Q: A tryptophan sits on a strand in the binding site of a copper amine oxidase N-terminal domain-containing protein from Paenibacillus sp. N3.4. What do the predictions say about a 66-residue minibinder against it?

The target, possibly a single domain of that protein: MAKAETIQLDLLTNDSLKSPEGVTLVPLRKVAEGLGYEVKWITSEFAAELNKGAEWTNVIVGKNAYFYGKLAPITLEAAPVIQNESLYVPLTFVSDILHADVRNGDSGDIHIEKLK

The starting binder: MSEREKELYDRVFNAILAEDRTEQRAVLREMGFPVDAPEGSPEGDAQLRAAVRAVVARNRRELAAQ

Predicted starting complex, target first:
Amino acid sequence: MAKAETIQLDLLTNDSLKSPEGVTLVPLRKVAEGLGYEVKWITSEFAAELNKGAEWTNVIVGKNAYFYGKLAPITLEAAPVIQNESLYVPLTFVSDILHADVRNGDSGDIHIEKLK
Amino acid sequence: MSEREKELYDRVFNAILAEDRTEQRAVLREMGFPVDAPEGSPEGDAQLRAAVRAVVARNRRELAAQ
Repeated sequence: MAKAETIQLDLLTNDSLKSPEGVTLVPLRKVAEGLGYEVKWITSEFAAELNKGAEWTNVIVGKNAYFYGKLAPITLEAAPVIQNESLYVPLTFVSDILHADVRNGDSGDIHIEKLK
Repeated sequence: MSEREKELYDRVFNAILAEDRTEQRAVLREMGFPVDAPEGSPEGDAQLRAAVRAVVARNRRELAAQ
């Protein structure tokens, strides 16, 4: 069969943050655009909207409820947060909402792979 | 909230999303926040940090009131 092609994205250790609770947070735009999503701010919702083909998801700053299409929202380890003048989401957003394969590297870097 | 205010919030949060700190400063200055210290200086970094925190809080309060 034709092998499904993937997009690979690596985050350096200094791309991420740790919350006071120890949750790894990653920059939304870098991850989303690196995986082929279009990212749009929705001022009335206080949210970023991500689109890739038929995939749609939405992250509301300060709300620990993540939406993927018409599915019921999912709670993760942290709400989206604006910190360091950027928007961050928990690393599990990438695996659980964007359905990407996430692996931690030996040096604390992060390797992400998603089907195109 | 006026249409101009909505446009300013849209612009500043798009700049936050893009990690475009120069544009963040430009919009925040237009919104009346003190962000005139040089970009890259400790004072300029502190001004930007404070202004971003303030605009986030302001927008959240205004949205909650609607």

A: All structures and outcomes here come from computation, not measurement. The binder's first helix lies against the target's Trp41, Phe46 and their neighbours. Its second reaches the target's Asn84–Glu85 loop, and its third runs from Glu85 to Phe46. Each trial is compared with the reference, the best design so far.

Q: Would Leu48→Ala in the binder's third helix make a stronger or weaker binder?

A: Much weaker, by prediction. Leucine packs against the target's Glu85, which alanine hardly reaches. Despite new contacts with Glu85 elsewhere, the binder's Arg21 and Gln24 lose their hydrogen bonds to that loop's backbone, suggesting that leucine helps seat the loop.

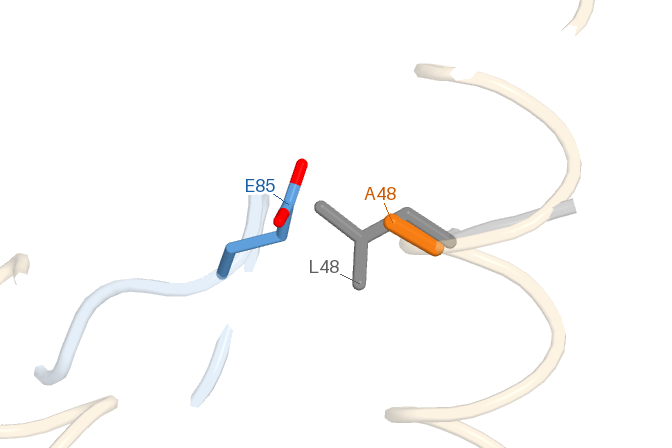
Leu48→Ala beside Glu85, with the old side chain gray, the new one orange and target residues blue. Dashes in these pictures mark polar contacts in a single prediction; a bond that most other predictions lack is treated as absent in the text.

Q: Does Gln24→Asn, in the second helix, improve on the reference?

A: No, predicted binding declines sharply. Glutamine hydrogen-bonds to the backbone of the target's Glu85. Asparagine offers the same amide one carbon shorter and only grazes that residue, so reach probably matters.

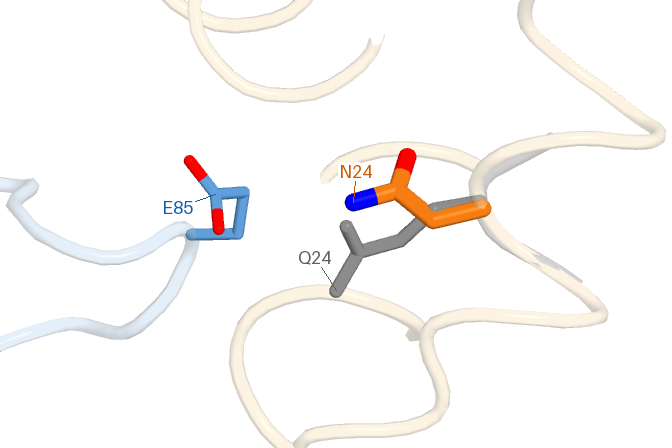
Gln24→Asn with the target's Glu85.

Q: Can Lys6→Val/Glu62→Asp out-bind the reference?

A: It is predicted to, and becomes the reference. Position 6, in the first helix, only brushes the target's Thr43 before and after, while position 62, in the third, has no steady target contact. The contacts do not explain the gain, and neither substitution can be credited alone.

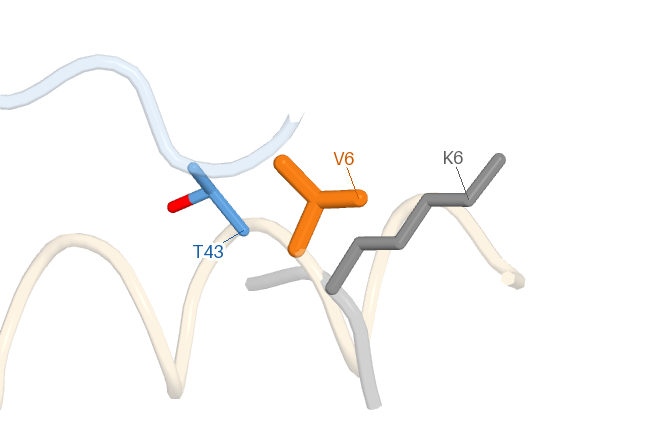
Lys6→Val near the target's Thr43.

Q: Does Leu17→Met, in the first helix, gain or lose affinity?

A: It gains predicted affinity and is carried forward. In the reference, leucine packs against the target's Arg29, Trp41 and Leu87. Methionine keeps these and adds Val39, while the binder's Asn14 gains a backbone hydrogen bond to Arg29. A longer, flexible side chain seems to fill this largely hydrophobic patch better.

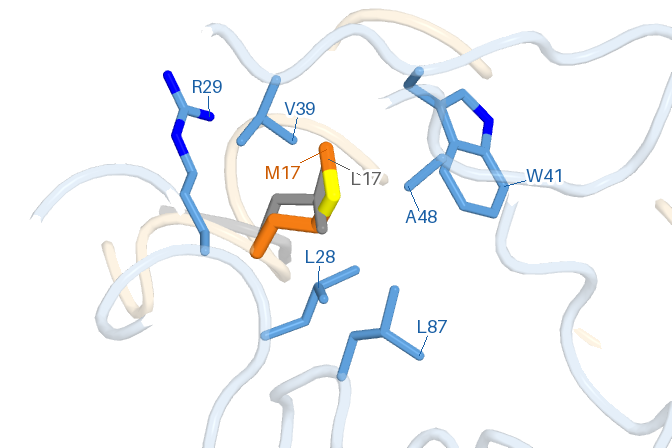
Leu17→Met among the target's Arg29, Val39, Trp41 and Leu87.

Q: Is it true that Ala18→Gln/Arg21→His binds more poorly than the reference?

A: Yes, far more poorly in the prediction. Glutamine, in the first helix, packs against the target's Arg29, which alanine only skims. But histidine, in the second, loses arginine's hydrogen bond to the target's Asn84 backbone, and the binder's Asn14 loses its backbone bond to Arg29. Either substitution could be responsible.

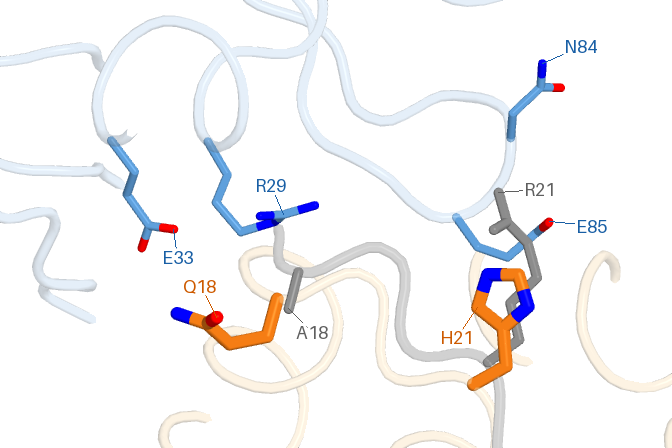
Ala18→Gln/Arg21→His with the target's Arg29, Glu33, Asn84 and Glu85.

Q: Suppose Gln24→His is introduced. What happens to binding?

A: It is expected to weaken greatly. The variant has no reliable modelled placement, so its contacts are unknown. Like asparagine, histidine may be unable to reproduce glutamine's bond to the target's Glu85 backbone.

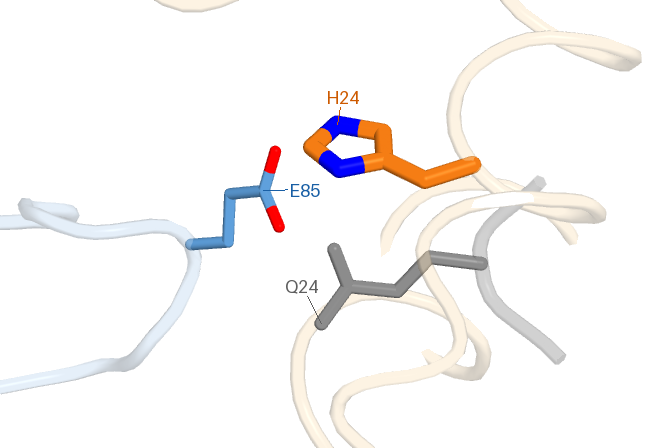
Gln24→His with the target's Glu85.

Q: Would you call Asp10→Glu, in the first helix, stronger or weaker?

A: Neither; predicted binding is comparable, and the reference stays. Aspartate hydrogen-bonds to the target's Thr43 through both side chain and backbone, whereas the longer glutamate only brushes Thr43 and Trp41. Those bonds appear dispensable.

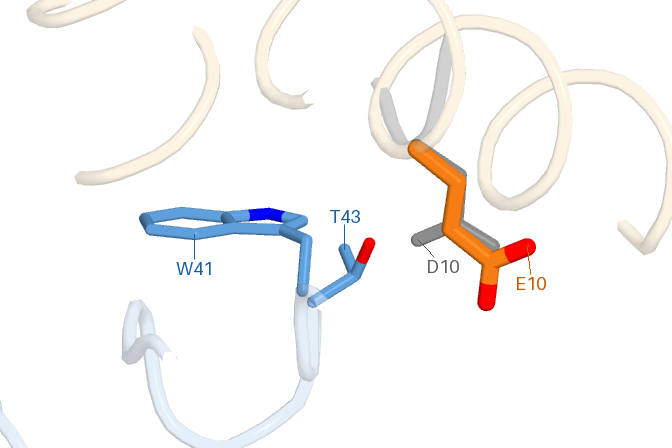
Asp10→Glu beside the target's Trp41 and Thr43.

Q: Is binding improved by Leu63→Phe, near the end of the third helix?

A: No, computed binding drops steeply. Leucine rests on the target's Ser44 and Phe46. Phenylalanine shifts to Thr43 and Ser44, and the binder's Asp10 loses its backbone bond to Thr43. The rigid ring may fit this spot poorly.

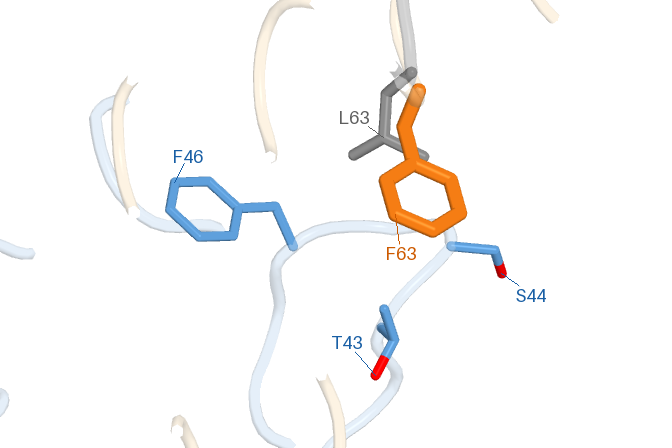
Leu63→Phe with the target's Thr43, Ser44 and Phe46.

Q: Can Asn59→Leu, a turn earlier in that helix, beat the reference?

A: Yes, it is predicted to bind better and becomes the new reference. Asparagine packs on the target's Phe46; leucine covers both Phe46 and Thr43. A nonpolar side chain plausibly suits that aromatic face better than an amide, even though the binder's Val56 leaves Phe46 and Asp10 loses its backbone bond to Thr43.

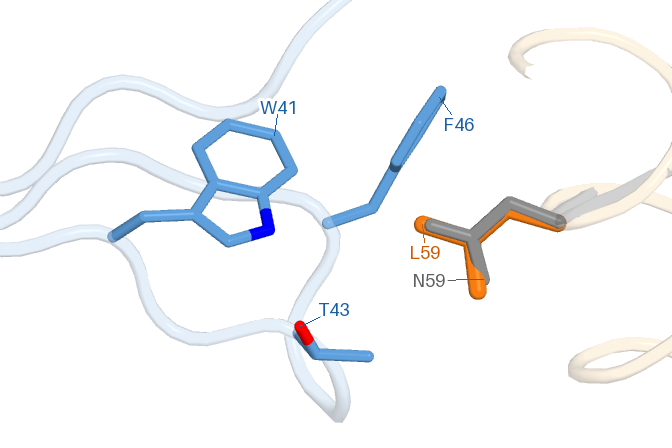
Asn59→Leu with the target's Trp41, Thr43 and Phe46.

Q: Does Arg49→Glu/Arg60→His, both in the third helix, gain or lose affinity?

A: Predicted affinity is about unchanged, so the reference stands. Position 49 has little contact with the target's Glu85 whichever charge it carries, and histidine at 60 packs on the target's Phe46 as arginine does. Neither arginine seems essential.

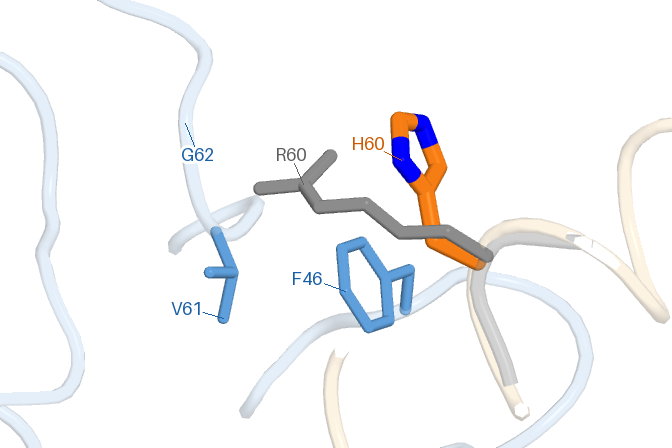
Arg60→His with the target's Phe46, Val61 and Gly62.

Q: A colleague thinks Arg21→Lys binds more poorly. Is that so?

A: No, modelled binding is comparable, and arginine stays. Its hydrogen bond to the target's Asn84 backbone gives way to a salt bridge between lysine and Glu85. A long, positive side chain apparently has more than one way to hold this loop.

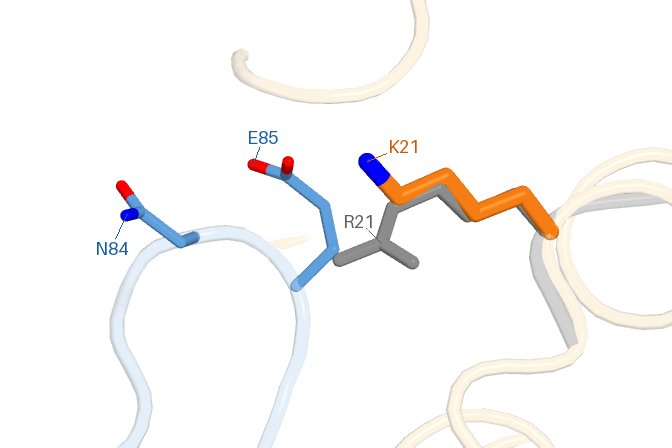
Arg21→Lys beside the target's Asn84 and Glu85.

Q: What would Asp10→Gln/Gln24→Asn do to binding?

A: The prediction is that it weakens. Glutamine at 10 keeps a hydrogen bond to the target's Thr43, packs on Trp41 and bonds to its backbone, while the binder's Arg21 gains a salt bridge with Glu85. However, asparagine at 24 again loses the bond to Glu85's backbone. It is the likelier cause, given its earlier effect alone.

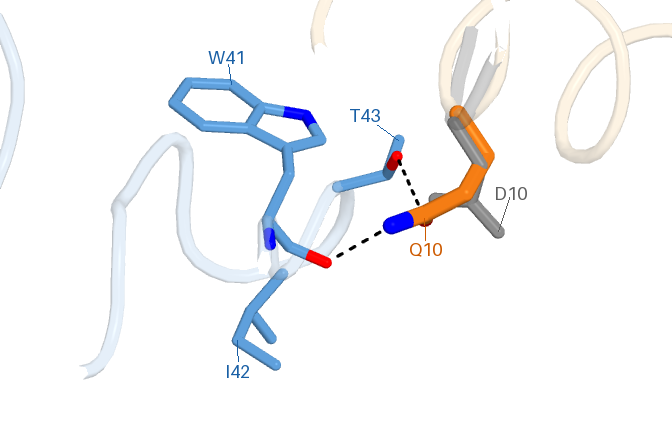
Asp10→Gln with the target's Trp41, Ile42 and Thr43.

Q: Is the binder stronger or weaker with Asn14→Leu in its first helix?

A: Neither, by prediction, so the reference is unchanged. Leucine keeps the backbone hydrogen bond to the target's Arg29 but trades the side-chain bond for packing on Trp41, and the binder's Ala18 settles against Arg29. The polar loss and nonpolar gain may cancel.

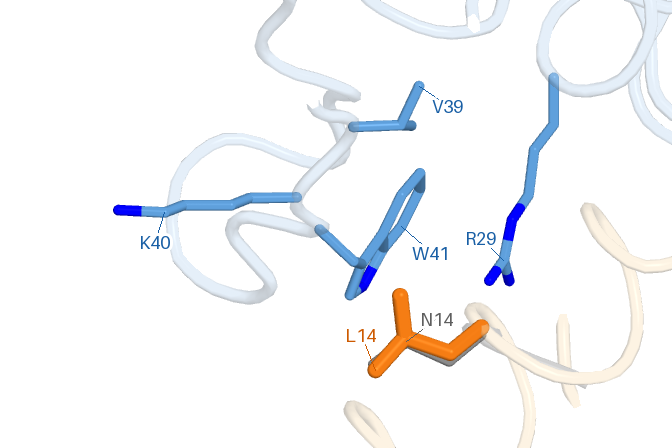
Asn14→Leu with the target's Arg29, Val39, Lys40 and Trp41.

Q: Does Arg49→Ile/Leu63→Phe improve on the reference?

A: No, predicted binding falls a long way. Isoleucine, like arginine, scarcely meets the target's Glu85. Phenylalanine this time keeps the target's Ser44 and Phe46 and adds Glu45, and the binder's Asp10 regains its backbone bond to Thr43. These contacts do not explain the loss, though the earlier trial of Leu63→Phe casts suspicion on the ring.

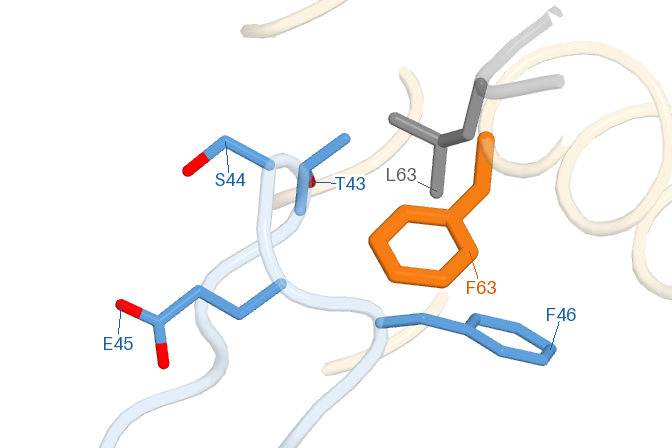
Leu63→Phe with the target's Thr43, Ser44, Glu45 and Phe46.

Q: Can Phe13→Lys/Arg49→Asn out-bind the reference?

A: No, it is predicted to fall far short, and no dependable bound arrangement emerges. In the reference, the first helix's Phe13 nestles against the target's Trp41, Phe46 and Ile82, while Arg49 is peripheral. Putting a charge into that hydrophobic cluster is the probable cause, although it is not tested alone.

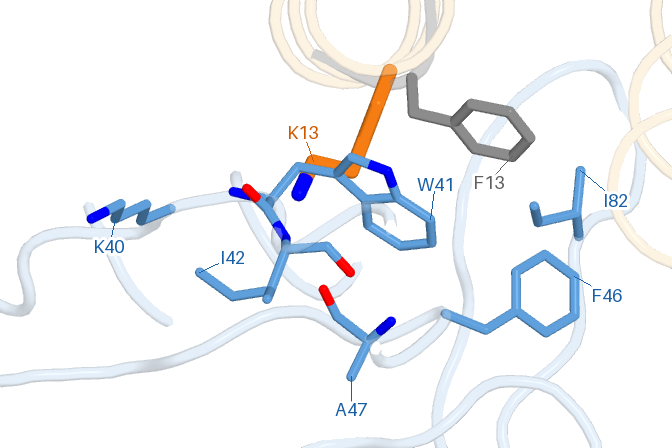
Phe13→Lys, laid onto the earlier design's pose, among the target's Trp41, Phe46 and Ile82.

Q: Does Glu19→Val, in the loop after the first helix, gain or lose affinity?

A: It loses predicted affinity. Glutamate packs against the target's Ser86 and hydrogen-bonds to it; short, nonpolar valine barely reaches it and has no side-chain acceptor. A new salt bridge from the binder's Arg21 to Glu85 apparently cannot compensate.

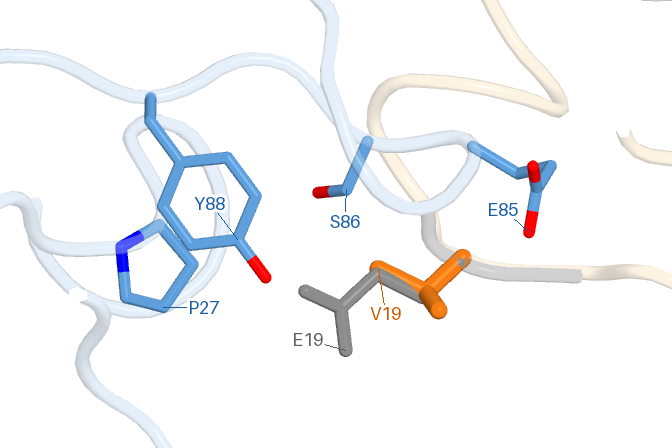
Glu19→Val with the target's Pro27, Glu85, Ser86 and Tyr88.

Q: Is it true that Val52→Phe/Leu59→Phe, in the third helix, binds more poorly?

A: Yes, the computed loss is large. The rings keep their predecessors' target partners, Glu85 for position 52 and Thr43 and Phe46 for 59, but contacts along the first helix rearrange. Its Tyr9 leaves Thr43, Met17 leaves Val39, and a backbone bond to Arg29 passes from Asn14 to Met17. Extra bulk may disturb the fit, though the two substitutions cannot be separated.

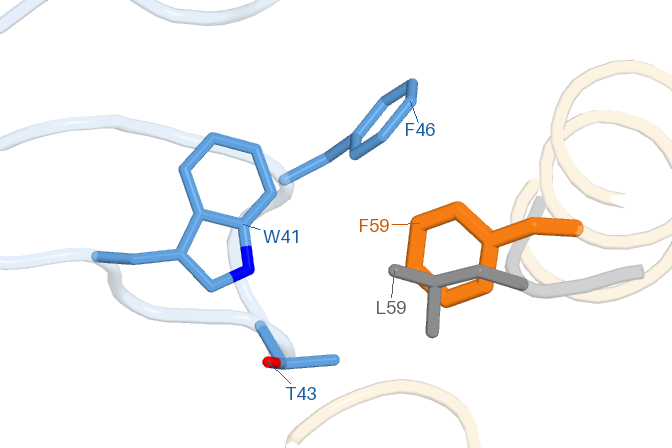
Leu59→Phe with the target's Trp41, Thr43 and Phe46.

Q: Which design is best overall?

A: The one carrying Lys6→Val/Leu17→Met/Asn59→Leu/Glu62→Asp. It is predicted to bind far better than the start, with a confidently modelled interface.

Its sequence: MSEREVELYDRVFNAIMAEDRTEQRAVLREMGFPVDAPEGSPEGDAQLRAAVRAVVARLRRDLAAQ

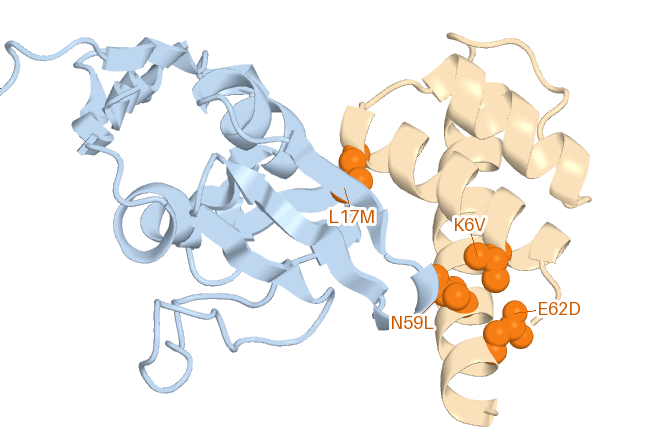
The whole final complex, with the target pale blue, the binder pale orange and side chains that differ from the start as orange spheres.

Q: What does this target want from a binder?

A: The predictions favor a hydrophobic centre: binder Phe13 against the target's Trp41, Phe46 and Ile82, and flexible Met17 against Arg29, Val39, Trp41 and Leu87. Around the target's Phe46 they favor leucines at binder positions 59 and 63.

Along the target's Asn84–Ser86 stretch, they favor polar side chains with reach: binder Gln24 for the Glu85 backbone, Glu19 for Ser86, and arginine or lysine at 21, backed by Leu48 packing on Glu85. Binder positions 10, 14, 49 and 60 appear more tolerant.

They disfavor shortening the side chains at binder positions 19, 24 or 48, and placing histidine or phenylalanine at 24 or 63 respectively. On evidence from paired substitutions only, a charge at 13 and aromatic bulk at 52 and 59 together also look best avoided.